The surface covered by this binder combined a helical stretch, a loop and a neighboring strand of the target, a bacterial stress-response A/B barrel domain-containing protein. The binder was a nanobody that reached this surface with all three of its CDR loops.

Target sequence: MMKHIFIGKTYQGKTEAELSAVVDILRNLPTIFPWLKAFSVEKTLDWSETQAVVLIAEFDSREDWERYMHDPEHLALGEKIKDIIDLSCMSVVQTIA

Starting nanobody: QLQLVESGGGLVQPGGSLRLSCEASGFTSDLSLEGWYRQAPGKQRELVAFIIYENITDYADSVKGRFTISRDNAKNTVYLQMNSLRPEDTAIYYCAKKFLGYYDDPSPNQIYWGKGTPVTVSS

Computed backbone of the complex, before any changes:
């Protein structure tokens, strides 16, 4: 099982409503990618330090994760969120259990 | 052993154009964020433009409409087309790459830098 973890900070001055709009976009991903095994998207709690979204997705295999990462709908995702999320400083990590 | 080599810098008059190239050799992956940064004397390095997955682009406000980032996958090369150059664009330009997907080296979230290519815009 592979976990994919994305942490995306907003640009300075973005509102909770704007961040919630990003969360709504990302929460639609399991509808698009039915091979996801588990999925969560949440906002960070301590906005005085970090205003961000955290996405955690689980896959049965590295192959399923690569399938997700190279899917055209995933590749287009950045265009939908880049005005709110500063993609130049995003964190993207994977773990295996 | 990822290596990034910039080229295309030089001296140019205001209003002129330059095209910077950044060729990557060694391990590469299309799951990456690639970009151009610049550092003027006495200033901190700043982001100029980036490209993700070969098609998602963004730019610093100071260069929007004048600079274009692009990628040639066959050559594993990222370009920065710089038009309508101004004296304030004078800096050393660095290309950078960060991998977004990972099982092996290089590590995700580590930024790999080129050596830099100087650009001078003056009459």
């Amino acid at each position: 099982m592979m976990k994919h973890i994305f942490i995306g900070k907003t640009y300075q001055g973005k509102t909770e409503a704007e961040l919630s709009a990003v969360v709504d976009i990302l929460r639609n991903l399991p509808t698009i990618f039915p091979w996801l095994k588990a999925f969560s998207v949440e906002k960070t709690l301590d906005w005085s330090e970090t205003q961000a979204v955290v996405l955690i997705a689980e896959f049965d295999s590295r192959e399923d994760w690569e399938r997700y990462m190279h899917d055209p709908e995933h590749l287009a995702l950045g265009e939908k969120i880049k005005d709110i999320i500063d993609l130049s400083c995003m964190s993207v990590v994977q773990t295996i259990a | 052993q990822l290596q990034l080599v910039e080229s295309g810098g030089g001296l140019v008059q205001p209003g002129g154009s330059l095209r910077l190239s950044c060729e990557a050799s060694g391990f590469t992956s299309d799951l990456s964020l690639e970009g151009w940064y610049r550092q003027a004397p006495g200033k901190q390095r700043e982001l100029v433009a980036f490209i993700i997955y070969e098609n998602i682009t963004d730019y610093a406000d100071s260069v929007k409409g004048r600079f274009t980032i692009s990628r040639d996958n066959a050559k594993n090369t990222v370009y920065l087309q710089m038009n309508s150059l101004r004296p304030e664009d004078t800096a050393i330009y660095y290309c950078a790459k960060k991998f977004l997907g990972y099982y092996d080296d290089p590590s995700p979230n580590q930024i790999y830098w080129g050596k830099g290519t100087p650009v001078t815009v003056s009459s």

Residues are numbered sequentially along each chain, without an antibody scheme. All structures were predicted, and every outcome reflects a computed assessment of the interface rather than a measurement. Each trial made one or two swaps in the working design, the best nanobody so far.

Trial 1 combined I52K and D58W in CDR2, where Ile52 rested on the target's loop residue Leu87 and Asp58 grazed its Tyr11 and Lys82. The variant scored far below the starting design and could not be placed reliably. Burying a charge against leucine may have contributed.

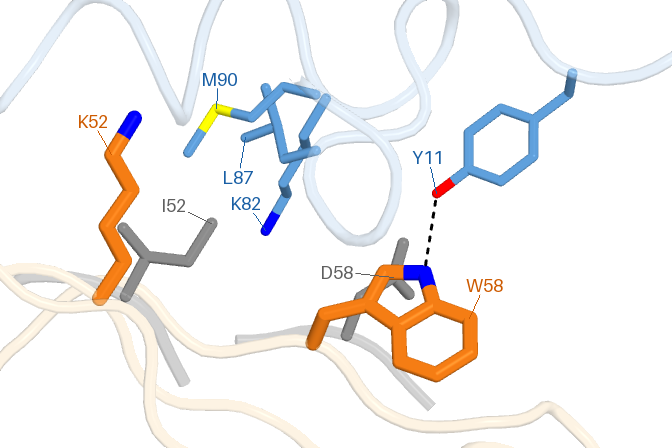
I52K and D58W near target Tyr11, Lys82, Leu87 and Met90, with old side chains gray, new ones orange and target residues blue. The close-ups each come from a single predicted structure, whose polar contacts are dashed; some don't hold up in repeat predictions, and the text doesn't count them.

Trial 2 made L100Q and N109V in CDR3. Leu100 lay against target Met90 and Val92 and made a backbone hydrogen bond to Gln94, while Asn109 bonded to the target's Val92 backbone. The pair was predicted to weaken binding greatly. No dependable pose emerged, perhaps because both attachments to the strand were disturbed.

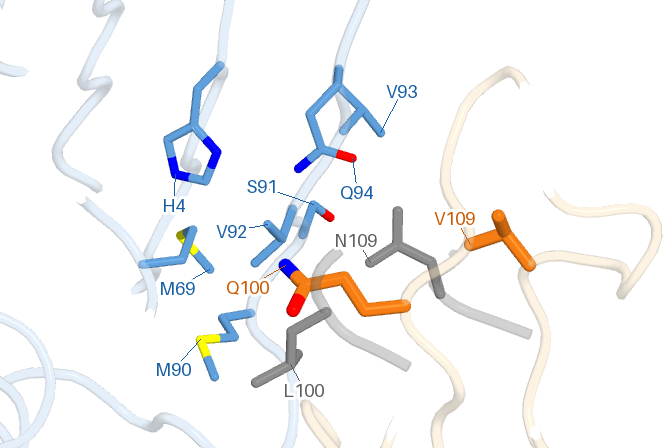
L100Q and N109V, overlaid on the earlier pose, beside target Met90, Val92 and Gln94.

Trial 3 paired L33Q in CDR1, where leucine touched target Ser88, with L100Y at the Met90 and Val92 contact. It underperformed in silico. Gln33 bonded to the target's Leu87 backbone, and Tyr100 kept the packing, but the bond to Gln94 passed to binder Gly101, suggesting that the ring shifted the loop.

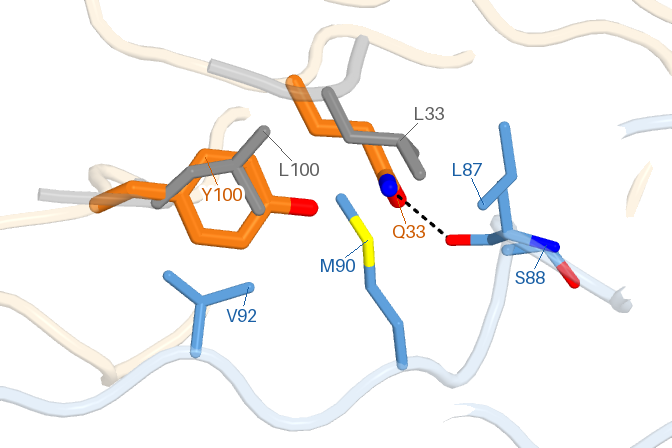
L33Q and L100Y with target Leu87, Ser88, Met90 and Val92.

Trial 4 tested I56D in CDR2, where isoleucine sat against Gly78 of a target helix. The result was a poorer predicted binder. Asp56 lay near target Glu79, so the swap probably traded nonpolar packing for charge repulsion.

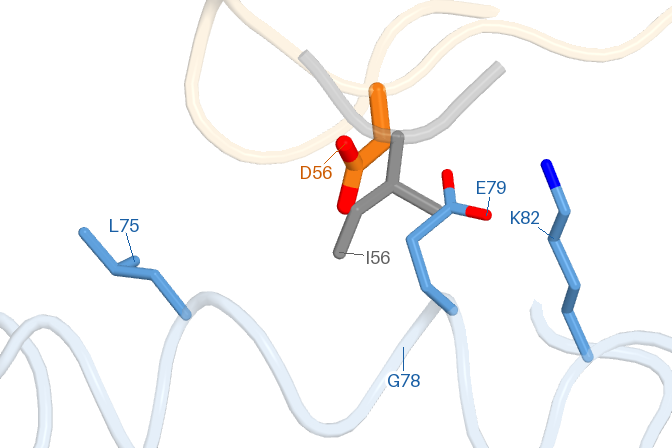
I56D beside target Gly78 and Glu79.

Trial 5 joined L31T and Y103N. Leu31 had contacted target Trp65, Met69 and His70, and Tyr103 target Met2, Arg62 and Trp65. The variant scored below the working design. Thr31 retained only Met69 and Asn103 had no stable partner; a new salt bridge from binder Asp104 to target Arg62 apparently could not repay the lost packing.

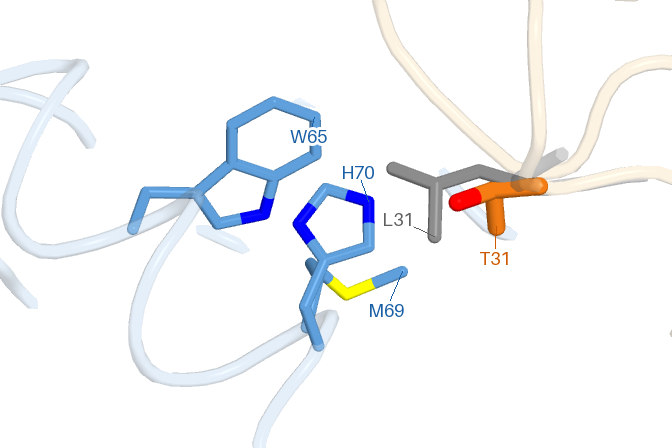
L31T with target Trp65, Met69 and His70.

Trial 6 introduced D30N and G101Y, where Asp30 hydrogen-bonded to target His70 and Gly101 brushed target Trp65 and Gln94. Predicted binding weakened. Tyr101 leaned on Trp65, but Asn30 made no lasting contact and binder Leu100 lost its bond to Gln94. Either swap could have been responsible.

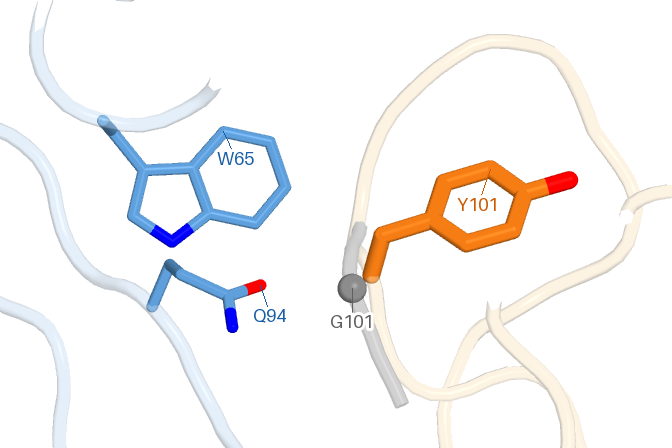
G101Y near target Trp65 and Gln94.

Trial 7 brought I56V, at the contact with target Gly78, and Y102Q, where tyrosine made a backbone hydrogen bond to target Gln94. It outperformed the working design in silico, and both swaps were kept. Val56 touched both Gly78 and Glu79, while Gln102 added packing on target Val93 and a bond to the Gln94 backbone. Binder Tyr53 also engaged target Met69. The fit may have improved at the helix, the strand or both.

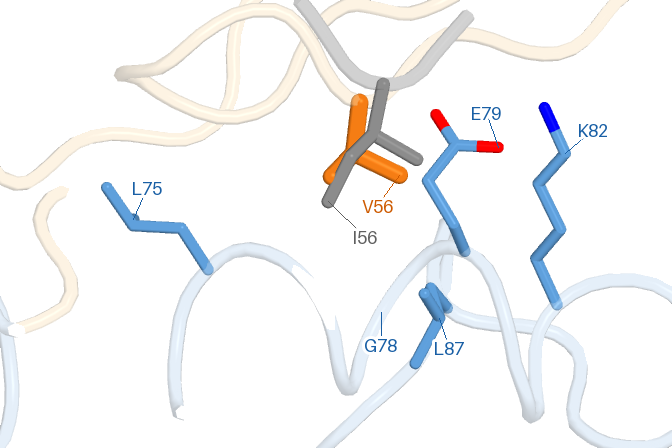
I56V among target Leu75, Gly78, Glu79 and Lys82.

In trial 8, L31E replaced the leucine lying across target Trp65, Met69 and His70. This swap was predicted to weaken binding. Glu31 held only His70, forming a hydrogen bond there as binder Asp30 lost its own. A carboxylate seemed a poor substitute on this largely nonpolar patch.

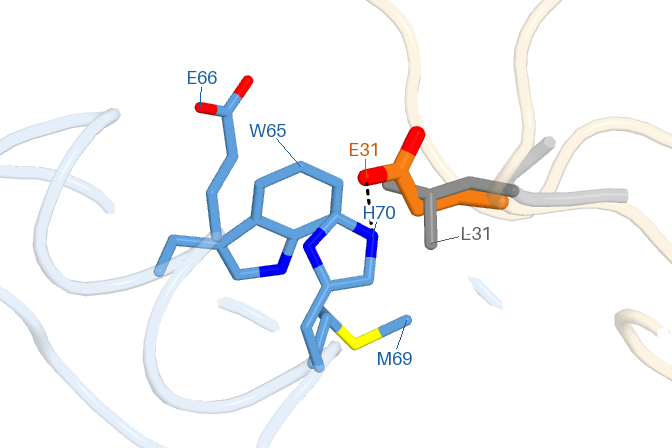
L31E facing target Trp65, Met69 and His70.

Trial 9 made G101L, at the glycine that skimmed target Trp65 and Gln94. It scored far below the working design. Leu101 packed against both and against target Arg62, yet binder Tyr53 lost target Met69 and binder Val56 lost target Glu79. Bulk here may have displaced the nanobody elsewhere, a reminder that added contacts can carry distant costs.

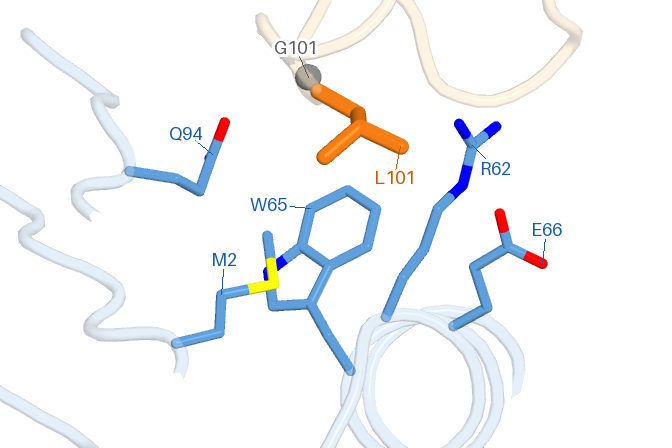
G101L with target Arg62, Trp65 and Gln94.

Trial 10 combined D58W with the reversion Q102Y. Asp58 now bonded to target Tyr11, close to the like-charged Asp83, and Gln102 held target Val93 and Gln94. The pair gave a poorer predicted binder. Trp58 preserved the Tyr11 bond, but Tyr102 kept only its backbone bond to Gln94, so the thinner strand contact may have outweighed any relief from repulsion.

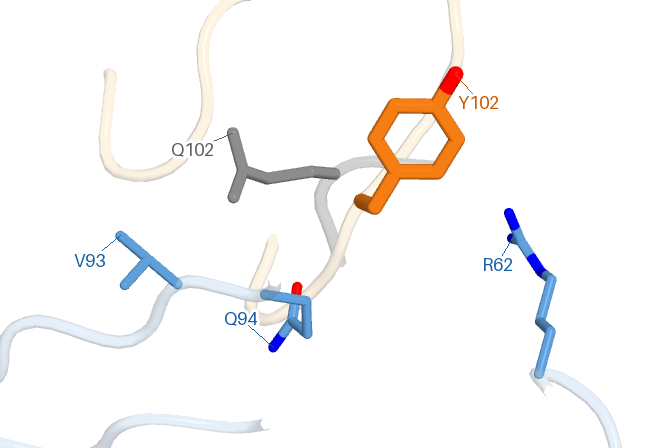
Q102Y beside target Arg62, Val93 and Gln94.

Trial 11 tried L33Y, at the contact with target Ser88, and Q102S, opposite target Val93 and Gln94. Predicted binding was essentially unchanged, and neither swap was adopted. Tyr33 still met Ser88, while Ser102 gave up Val93 for further hydrogen bonding to Gln94. Gains and losses may have cancelled.

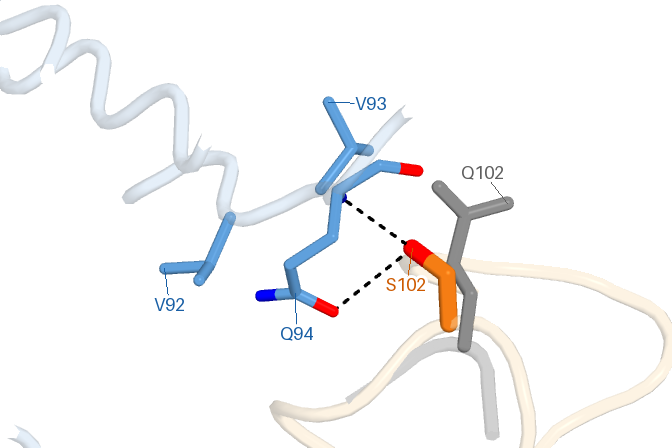
Q102S along target Val92, Val93 and Gln94.

Trial 12 made Y53G and Y103V. Tyr53 had engaged target Met69, His74 and Leu75, and Tyr103 target Met2, Arg62, Trp65 and Ile96. The variant underperformed in silico. Gly53 had no persistent contact and Val103 scarcely reached Arg62, presumably because neither could cover the surface that a ring had.

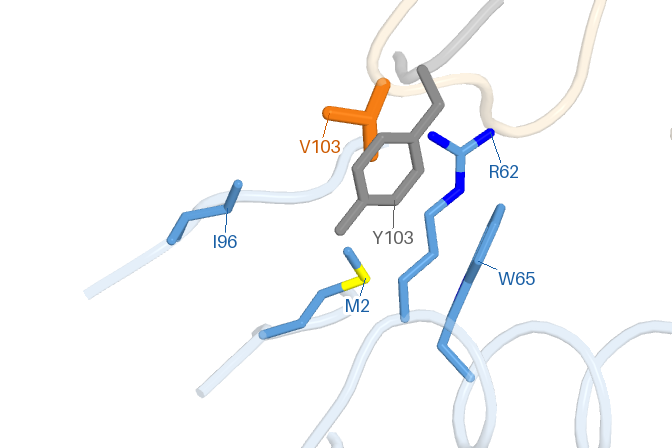
Y103V with target Met2, Arg62, Trp65 and Ile96.

Trial 13 coupled E54Y, at a CDR2 position without a steady partner, with Y103K, at the ring lying on the target's Arg62 and Trp65 patch. It scored below the working design. Tyr54 found target His70 and Leu75, but Lys103 left its patch, possibly repelled by Arg62.

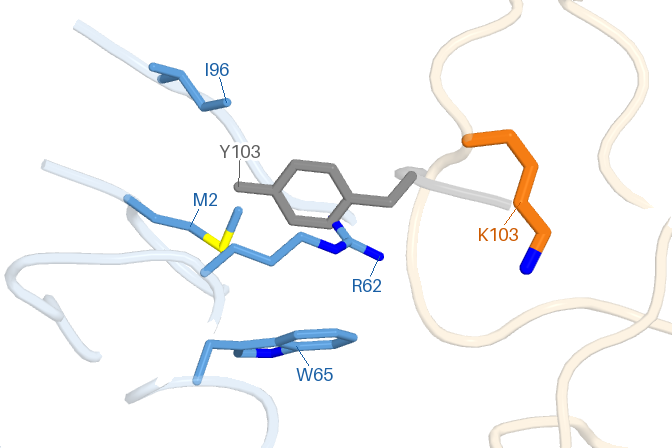
Y103K near target Met2, Arg62, Trp65 and Ile96.

Trial 14 paired L31I with Y53G, changing two residues that together covered target Trp65, Met69, His70, His74 and Leu75. Binding was predicted to weaken. Ile31 touched His70 and Leu75, and Gly53 held nothing steadily. Neither now covered Met69, and the branched isoleucine apparently could not make up for the missing ring.

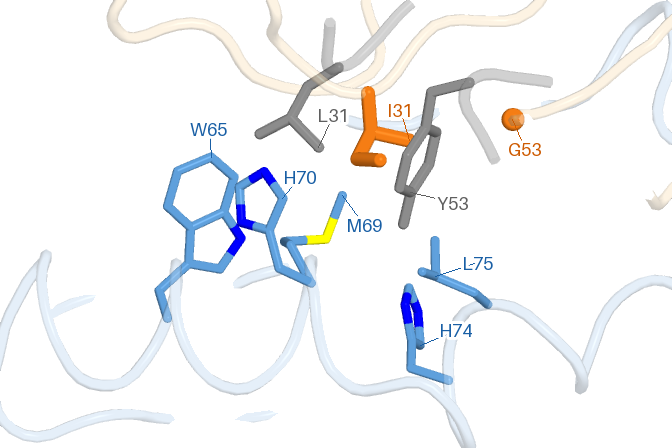
L31I and Y53G with target Trp65, Met69, His70, His74 and Leu75.

Trial 15 introduced I52L and P108L, where Ile52 touched target Leu87 and Pro108, in CDR3, touched target Val93. This better predicted binder became the working design. Leu52 spanned target Leu87 and Met90, plausibly a closer nonpolar fit, while Leu108 had no stable contact. Binder Leu31 lost target Trp65, however, and binder Tyr53 and Lys98 lost hydrogen bonds, so the contacts explained the pair's gain only partly.

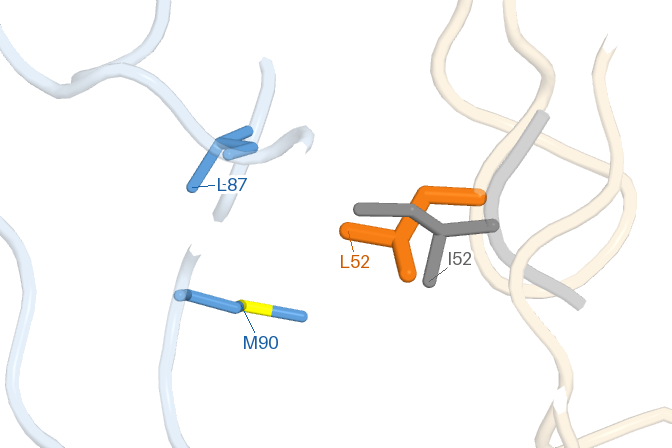
I52L against target Leu87 and Met90.

Trial 16 tested L33F alone, at the leucine resting on target Ser88. It was predicted to strengthen binding and was carried forward. Phe33 kept the same partner, while binder Asp30, Asp58 and Gln102 gained contacts with target Leu75, Tyr11 and Arg62, respectively. The broader ring may have settled the whole interface.

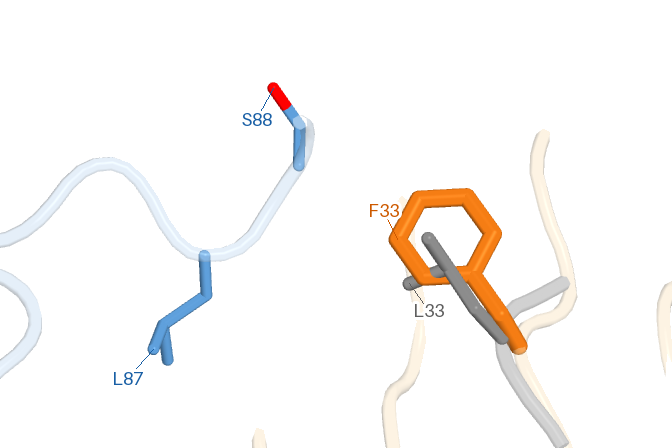
L33F beside target Leu87 and Ser88.

Trial 17 made Y53K and L100Q. Tyr53 lay on target His74 and Leu75, whereas Leu100 now only grazed target Trp65 and Met90. The variant was a far poorer predicted binder, with no trustworthy pose. Both swaps put more polar groups near nonpolar surface, a likely cost.

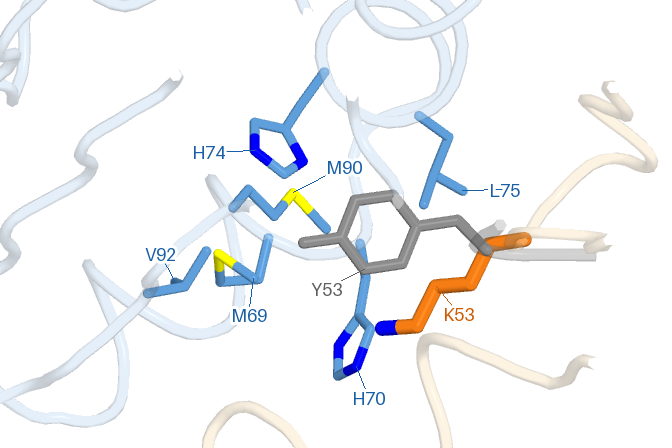
Y53K with target Met69, His70, His74 and Leu75.

Trial 18 combined F33L and Y53G, removing the rings that met target Ser88 and target His74 and Leu75. It scored far below the working design. Leu33 still reached Ser88, but Gly53 had no firm contact, and binder Asp30 and Asn55 slipped off Leu75. Undoing the phenylalanine's benefit probably compounded a looser hold on the helix.

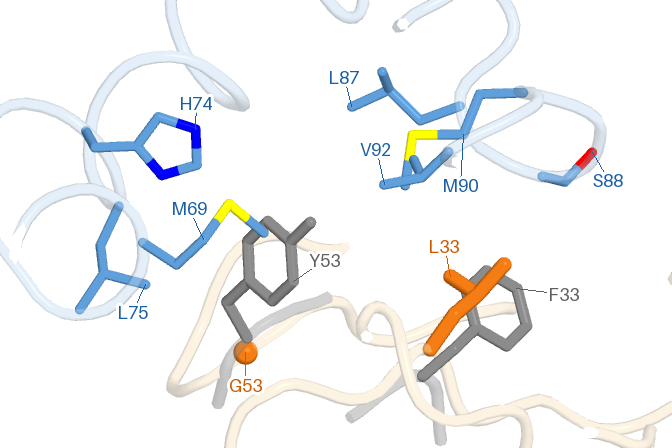
F33L and Y53G with target His74, Leu75, Leu87 and Ser88.

The best design overall came from trial 16. It carried L33F, I52L, I56V, Y102Q and P108L, and scored far above the start.

Final nanobody: QLQLVESGGGLVQPGGSLRLSCEASGFTSDLSFEGWYRQAPGKQRELVAFILYENVTDYADSVKGRFTISRDNAKNTVYLQMNSLRPEDTAIYYCAKKFLGQYDDPSLNQIYWGKGTPVTVSS

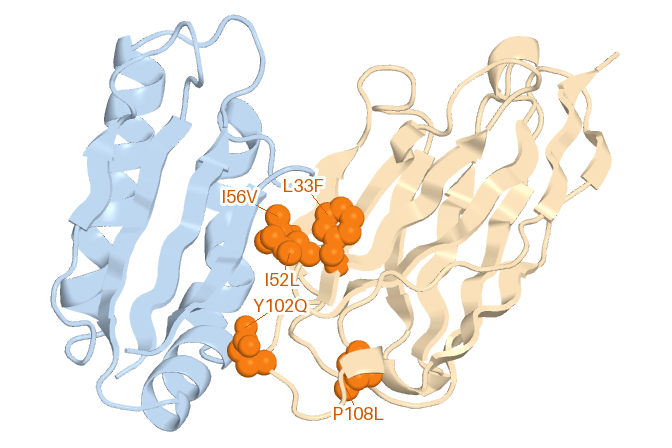
The final complex, with the target pale blue, the binder pale orange and side chains that differ from the start as orange spheres.

Against this target, the predictions favored nonpolar packing edged by hydrogen bonds. On the helices, that meant binder Leu31 across target Met69 and His70, Tyr53 on target His74 and Leu75, and a compact nonpolar residue such as Val56 beside target Gly78 and Glu79. At the loop, it meant binder Phe33 on target Ser88 and an aliphatic residue such as Leu52 against target Leu87 and Met90. In CDR3, the favored designs kept Leu100, Gly101 and Tyr103, with a polar side chain at 102 that could bond to target Gln94.

Single swaps argued against acidic residues at binder positions 31 and 56, and against bulk at 101. The predictions also disfavored removing the rings at 53 and 103, or placing lysine at 52 or glutamine at 100, although those lessons came from paired swaps and were less certain.